The target is the Activator of Hsp90 ATPase homologue 1/2-like C-terminal domain-containing protein from Archaea.

Target sequence: MAMSRPNLELVETARDRITIVADFPQLSPALLFDFWTSIDLLKKWWPPAAELQPELGGTYHFSWPKQDWHLRGKFSMFDRGKTLGFTWKWDHESIDVTRVTLLFHPMPNGGTKLTLLHEGYSKNSEAKKTRDEHIEGWTFFLRKLQEQGQEPKSLPS

Starting minibinder: MTEEELLAEVRQQFEDVLAEGKDEDALARVLIDAIVKKEDLPAEKVLPAISDEFDDALAEQERRRREAAEAQ

Predicted starting complex, target first:
């Protein structure tokens, strides 16, 4: 059975968080989880360089050497194929640490429905602007992940 | 609202969707609404619990659909 275009929805929520729902009909929950936690799989869709300890309490460091961008955090929830949680801090951003939670749910066809909750943004204008930038980044990269098996061609700014 | 109260409400909403014979999208909407209602409740406890309730509702929906198809 051929799948129609995968869903990607930005859910209307409070201003201090982001909620996105995205479908991955070609990736099982366990495999999709591995795309977030395996260096070789991460590099297919997101950071060009990654170091991580893929376990509860482990740290991660994702980097974009050409831009000198560095994203760092720590895994706060780690249940393969079900739940992934991690803290989130870009070296260049002045806002405080935020938190991401991913919920993985099986679809009838063997794929995954992913729910992404990114929370902890302050209510000030700088945090609001940064939240909007993170929405744009999430939308772009989650669409790259939905393309499964294709290498990223370039990153939007 | 407490974690127990949220989870009890979520269970009832899943059951209402199941009893009305609505589709998987209606179950997913309950899930999304529950995540929104979580607000400041502890994510590490509440989100896996909501996720487990959704998984249970999906499995029950599949079971009811098979039973309905076999009855035809």
């Amino acid at each position: 059975m051929a799948m129609s275009r995968p869903n990607l929805e930005l859910v209307e929520t409070a201003r201090d968080r982001i909620t996105i729902v995205a479908d991955f009909p070609q990736l099982s929950p366990a495999l999709l989880f591995d795309f977030w936690t395996s260096i070789d799989l991460l590099k297919k869709w997101w950071p060009p360089a990654a170091e991580l300890q893929p376990e509860l309490g482990g740290t991660y460091h994702f980097s974009w050497p050409k831009q000198d961008w560095h994203l760092r955090g720590k895994f706060s929830m780690f249940d393969r194929g079900k739940t992934l949680g991690f803290t989130w801090k870009w070296d260049h951003e002045s806002i405080d640490v935020t938190r991401v939670t991913l919920l993985f749910h099986p679809m009838p066809n063997g794929g995954t429905k992913l729910t992404l909750l990114h929370e902890g943004y302050s209510k000030n204008s700088e945090a609001k602007k940064t939240r909007d930038e993170h929405i744009e980044g999430w939308t772009f990269f989650l669409r790259k992940l939905q393309e499964q098996g294709q290498e990223p061609k370039s990153l939007p700014s | 609202m407490t974690e127990e109260e949220l989870l009890a409400e979520v269970r009832q909403q899943f059951e209402d969707v199941l009893a009305e014979g609505k589709d998987e999208d209606a179950l997913a909407r309950v899930l999304i609404d529950a995540i929104v209602k979580k607000e400041d409740l502890p994510a590490e406890k509440v989100l896996p619990a909501i996720s487990d309730e959704f998984d249970d509702a999906l499995a029950e929906q599949e079971r009811r659909r098979r039973e309905a198809a076999e009855a035809q």

All structures and binding outcomes here are computed, not measured.

## Design 1: E24D/E39S/E44R

The predicted effect of E24D/E39S/E44R on binding is unfavorable. The shorter D24 only grazes target P108, which E24 rests against. S39 keeps the backbone hydrogen bond to target R17, and R44 still lies against target M77. No single replacement can be blamed, and the starting binder remains the current lead.

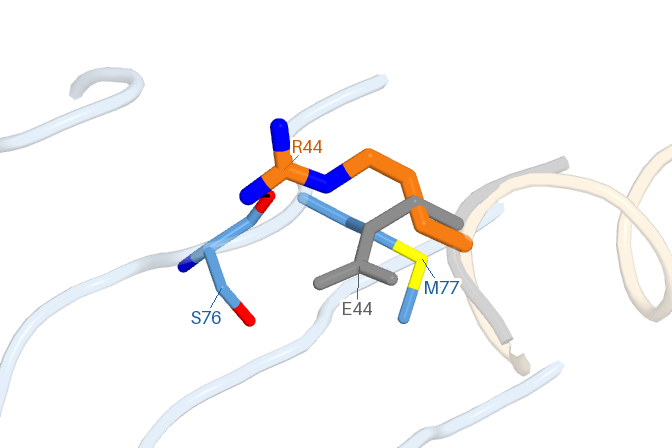
E44R near target S76 and M77, with the old side chain gray, the new one orange and target residues blue. The close-ups each come from a single predicted structure, whose polar contacts are dashed; the discussion ignores those that don't recur across predictions.

## Design 2: F54E

The F54E variant is predicted to bind far less well than the current lead. F54, in binder helix 3, leans on target H105, and with glutamate there the binder cannot be placed reliably. A flexible, charged side chain is probably a poor substitute for the ring.

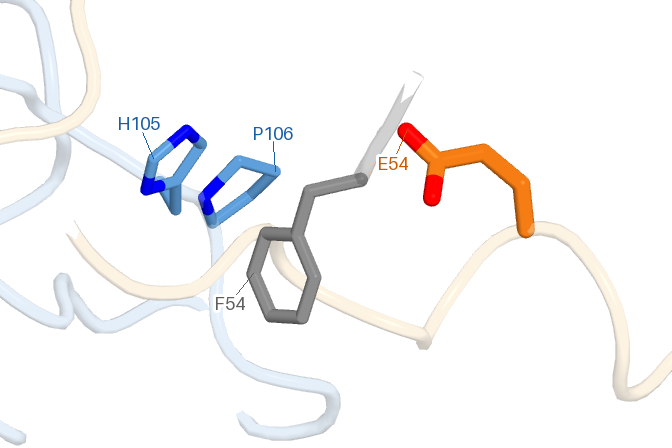
F54E near target H105 and P106, with the variant laid onto the earlier pose.

## Design 3: F54Y

After F54Y, the modelled interface is more stable. Tyrosine keeps the aromatic ring against target H105 and adds a hydroxyl, though no new contact explains the gain. F54Y is carried forward.

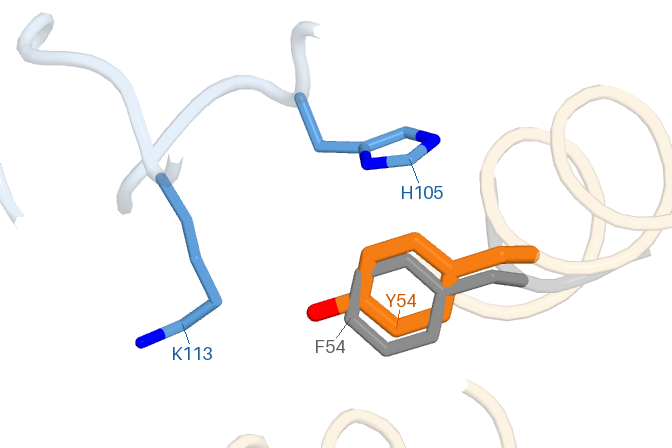
F54Y with target H105 and K113.

## Design 4: L31F

Carrying L31F, the binder outperforms the current lead in predicted binding. L31, in helix 2, meets only target H105, whereas F31 also covers L103 and T115. The larger ring plausibly fills this patch of the target's strands better.

Elsewhere, binder L47 reaches target L103, and binder S51 gains a backbone hydrogen bond to H105. Binder A28, I35 and K38 lose their packing against target K113, T115 and L117, respectively. L31F is kept.

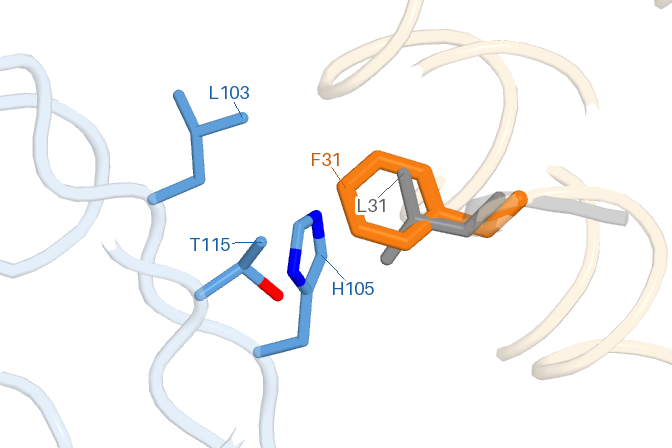
L31F with target L103, H105 and T115.

## Design 5: K38L

The predicted affinity of the K38L variant comes out behind the current lead. K38, in helix 2, forms a salt bridge with target E119 but sits near the like-charged R17. Leucine removes both interactions and merely brushes R17. Despite a new backbone hydrogen bond from binder I35 to R17, the lost salt bridge seems to matter more.

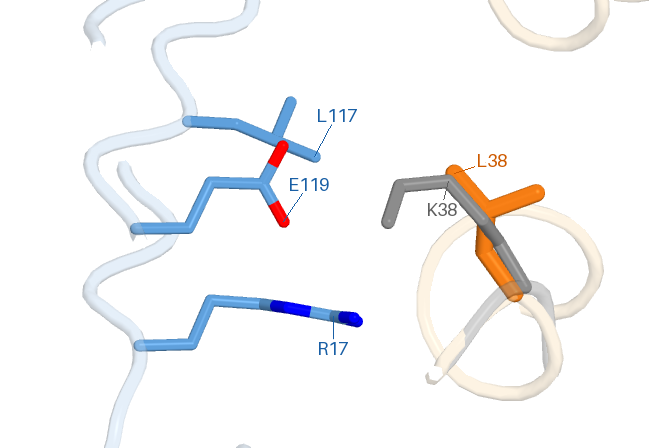
K38L with target R17, L117 and E119.

## Design 6: L47Q

With L47Q, binding would probably be severely compromised. In helix 3, glutamine touches the same target residues as leucine: T101, L103 and L117. The likely cost is a polar amide pressed onto a largely nonpolar surface. Binder E39 also loses its backbone hydrogen bond to target R17.

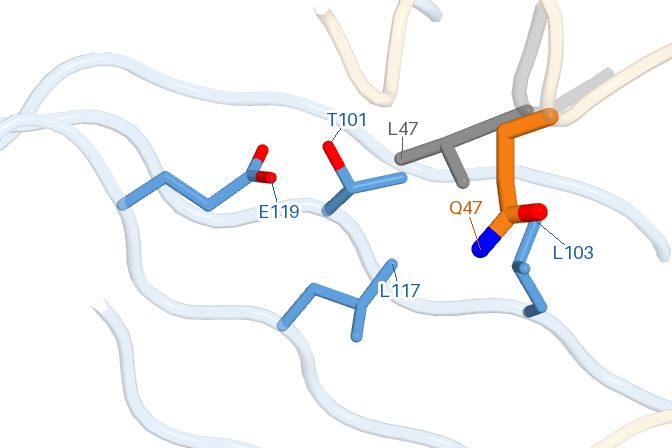
L47Q with target T101, L103, L117 and E119.

## Design 7: E20A

The computed effect of E20A on binding is neutral. Neither side chain at this helix 1 position engages the target consistently, and the current lead stands.

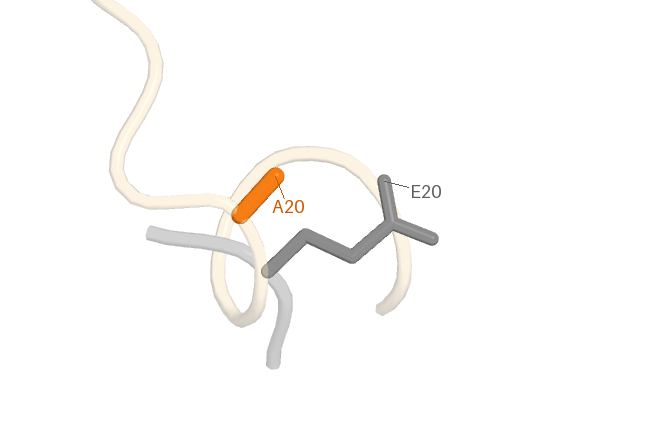
E20A, with no target residue close enough to draw.

## Design 8: V36A/A43R/E62R

The V36A/A43R/E62R variant's predicted binding falls far short of the current lead, and the binder adopts a different pose. A43 lightly touches target M77 and E119, while R43 instead forms a salt bridge with target E9. Binder position 36 moves from the fringe of target V11, E12 and T13 to that of H105 and T115. Position 62 is unengaged before and after. A bulky arginine at 43 may not fit the original pose, but its effect is not isolated.

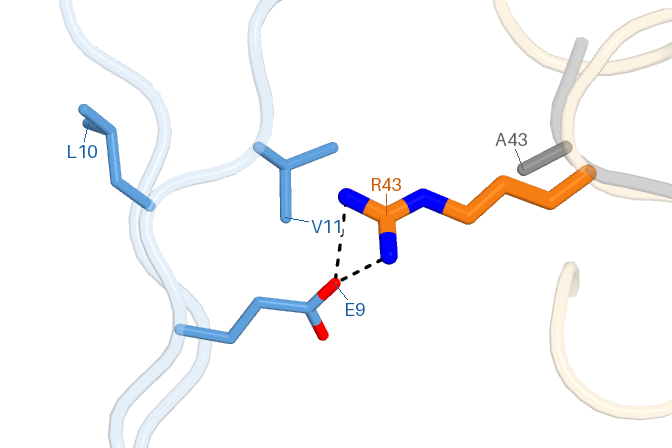
A43R near target E9, L10 and V11, with the old binder laid onto the new pose.

## Design 9: A28D

After A28D, the modelled interface is less stable. A28, in helix 2, has no lasting contact in the current lead, and aspartate only skims target K113 without forming a salt bridge. The contacts do not explain the loss.

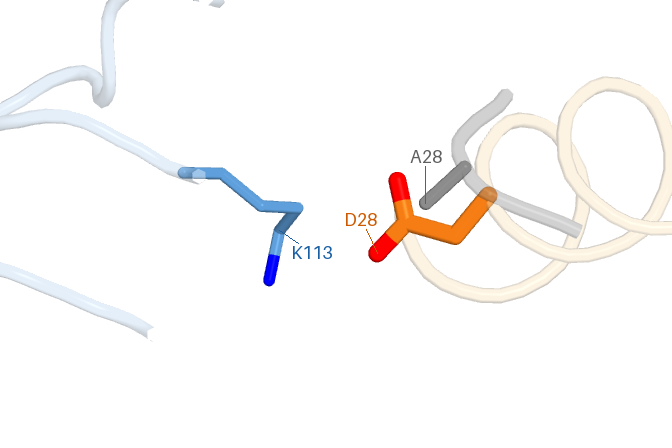
A28D with target K113.

## Design 10: D40R

With D40R, the binder underperforms the current lead in predicted binding. D40, in the loop between helices 2 and 3, forms a salt bridge with target R17 while lying near the like-charged D16. Arginine engages neither, which suggests that pairing with R17 is worth the repulsion from D16.

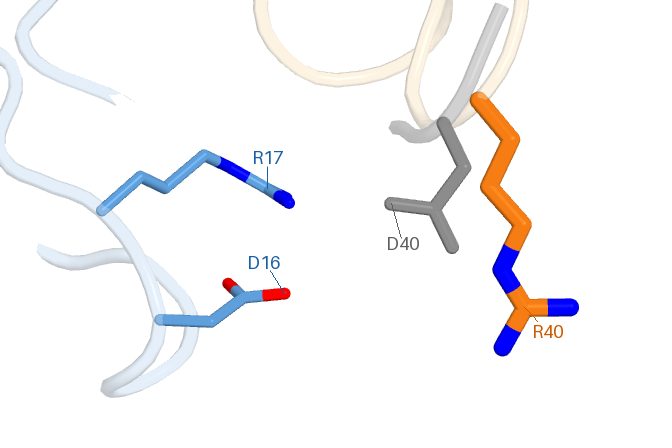
D40R with target D16 and R17.

## Design 11: I32L/V36L/E44F

In predicted affinity, I32L/V36L/E44F trails the current lead. L32 keeps isoleucine's contact with target V11 but loses V21. L36 exchanges valine's light contacts for a backbone hydrogen bond to target R17, while binder E39 loses its own. F44 sits more loosely against target M77 than glutamate does. Either loss of packing could contribute.

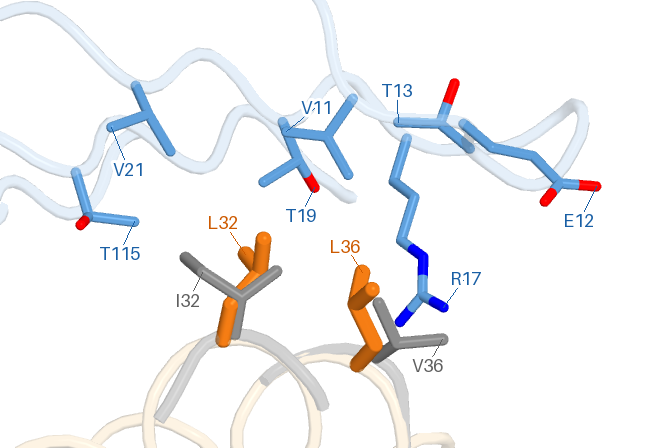
I32L and V36L with target V11, E12, T13, R17, T19, V21 and T115.

## Design 12: Y54H

Y54H would probably weaken binding sharply. Histidine still lies against target H105, and binder R29 gains a salt bridge with target E9, so the contacts alone do not explain the drop. A smaller, more polar ring may cover H105 less effectively than phenylalanine or tyrosine.

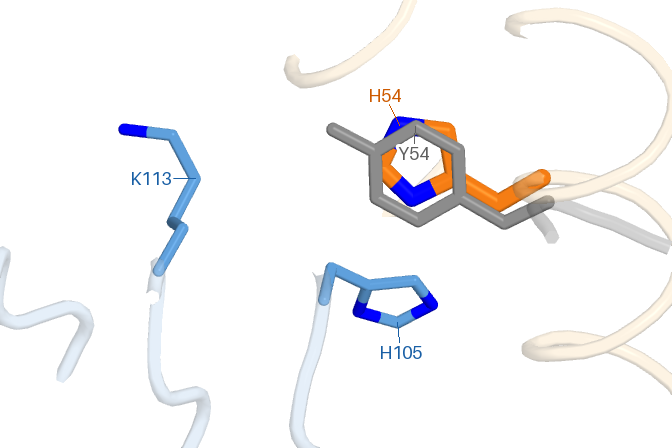
Y54H with target H105 and K113.

## Design 13: E53M

For E53M, the predicted effect on binding is neutral. Although it neighbors Y54 in helix 3, position 53 stays out of the interface with either side chain. The replacement is not kept.

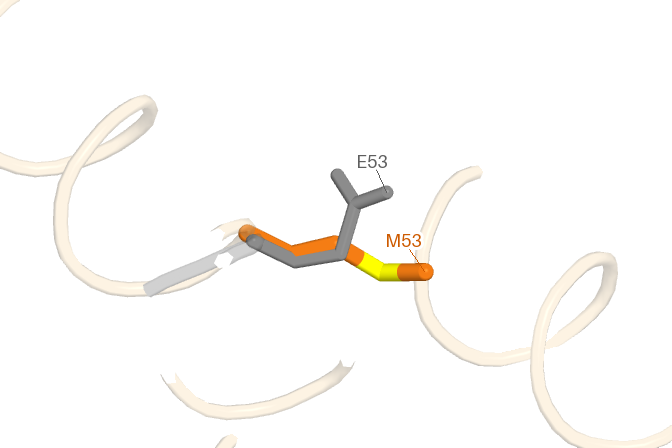
E53M, with no target residue near enough to draw.

## Design 14: I32L/V36A/E62R

The I32L/V36A/E62R variant's predicted binding surpasses the current lead. L32 holds both target V11 and V21, as isoleucine does, and A36 just reaches target R17. Where E62 is unengaged, R62 hydrogen-bonds to the backbone of target P106 and rests against P108. Binder E39 loses its bond to R17, and binder L47 its contact with target L103.

Arginine's long reach is a plausible source of the gain, but no variant isolates it. V36A and E62R also appear in design 8, which adds suspicion to A43R there, although that design also lacks I32L. All three replacements are carried forward.

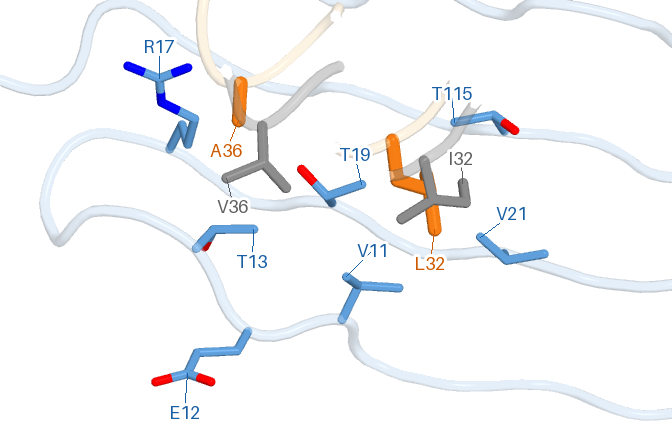
I32L and V36A with target V11, E12, T13, R17, T19, V21 and T115.

## Design 15: K38L

With K38L on the current lead, the modelled interface is far less stable. The salt bridge to target E119 disappears, and leucine finds no lasting partner. Binder I35 again gains a backbone hydrogen bond to target R17, and again it appears not to compensate.

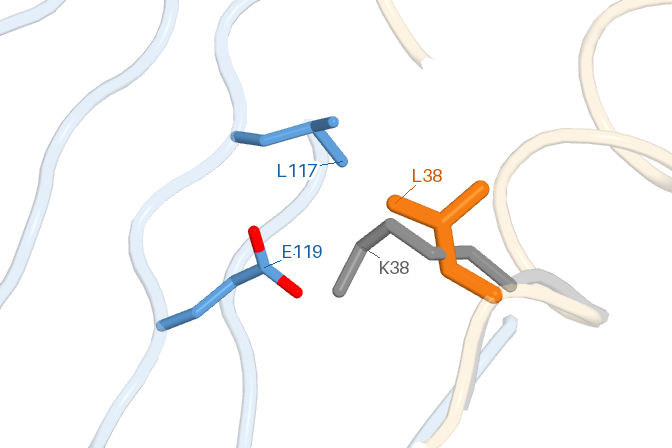
K38L with target L117 and E119.

## Design 16: Y54T

Carrying Y54T, the binder falls far below the current lead in predicted binding, and no reliable pose emerges. Threonine has a hydroxyl but is probably too short to replace the ring against target H105. All the replacements tried here point to a need for a large aromatic side chain.

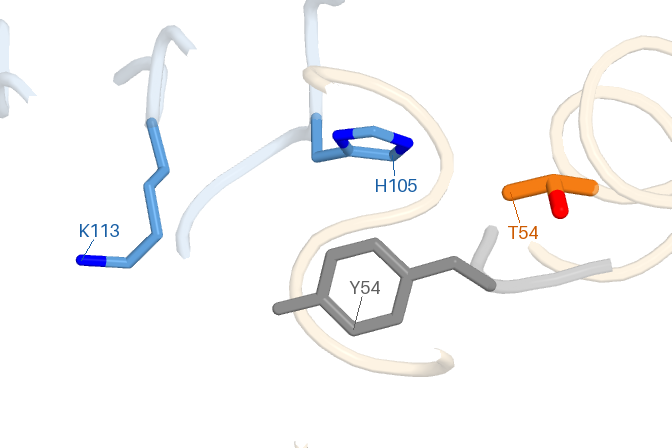
Y54T near target H105 and K113, with the variant laid onto the earlier pose.

## What the target wants

The best binder is design 14, carrying L31F/I32L/V36A/F54Y/E62R. It is predicted to bind far better than the starting sequence, with a confidently modelled interface.

Final sequence: MTEEELLAEVRQQFEDVLAEGKDEDALARVFLDAIAKKEDLPAEKVLPAISDEYDDALAEQRRRRREAAEAQ

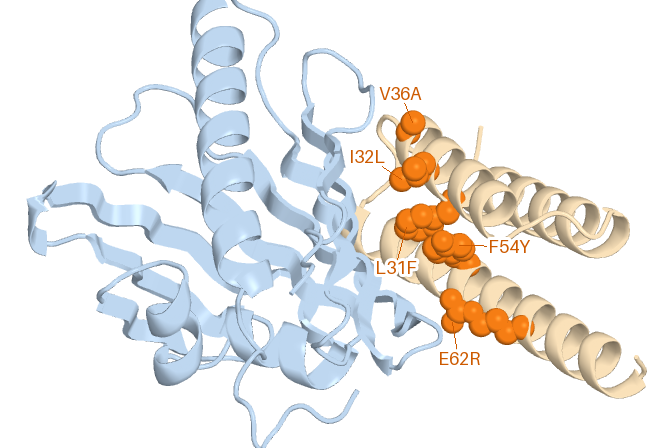
The final complex, with the target pale blue, the binder pale orange and side chains that differ from the start as orange spheres.

The predictions favor aromatic and nonpolar side chains across the target's strands. Binder F31 covers target L103, H105 and T115, and binder Y54 lies against H105. Position 47 wants a nonpolar residue such as leucine against target T101 and L117, while leucine or isoleucine at 32 can cover target V11 and V21. Binder E44 and P48 rest against target M77, and binder S51 touches L103 and hydrogen-bonds to H105.

Around this core, the predictions favor lysine at 38 for target E119 and aspartate at 40, whose salt bridge with target R17 is seen in earlier leads. Arginine at 62 reaches target P106 and P108, though its individual value is untested.

They disfavor small or charged residues and histidine at 54, glutamine at 47, leucine at 38, arginine at 40, aspartate at 28 and possibly arginine at 43. The replacements tried at 20 and 53, outside the interface, make little predicted difference.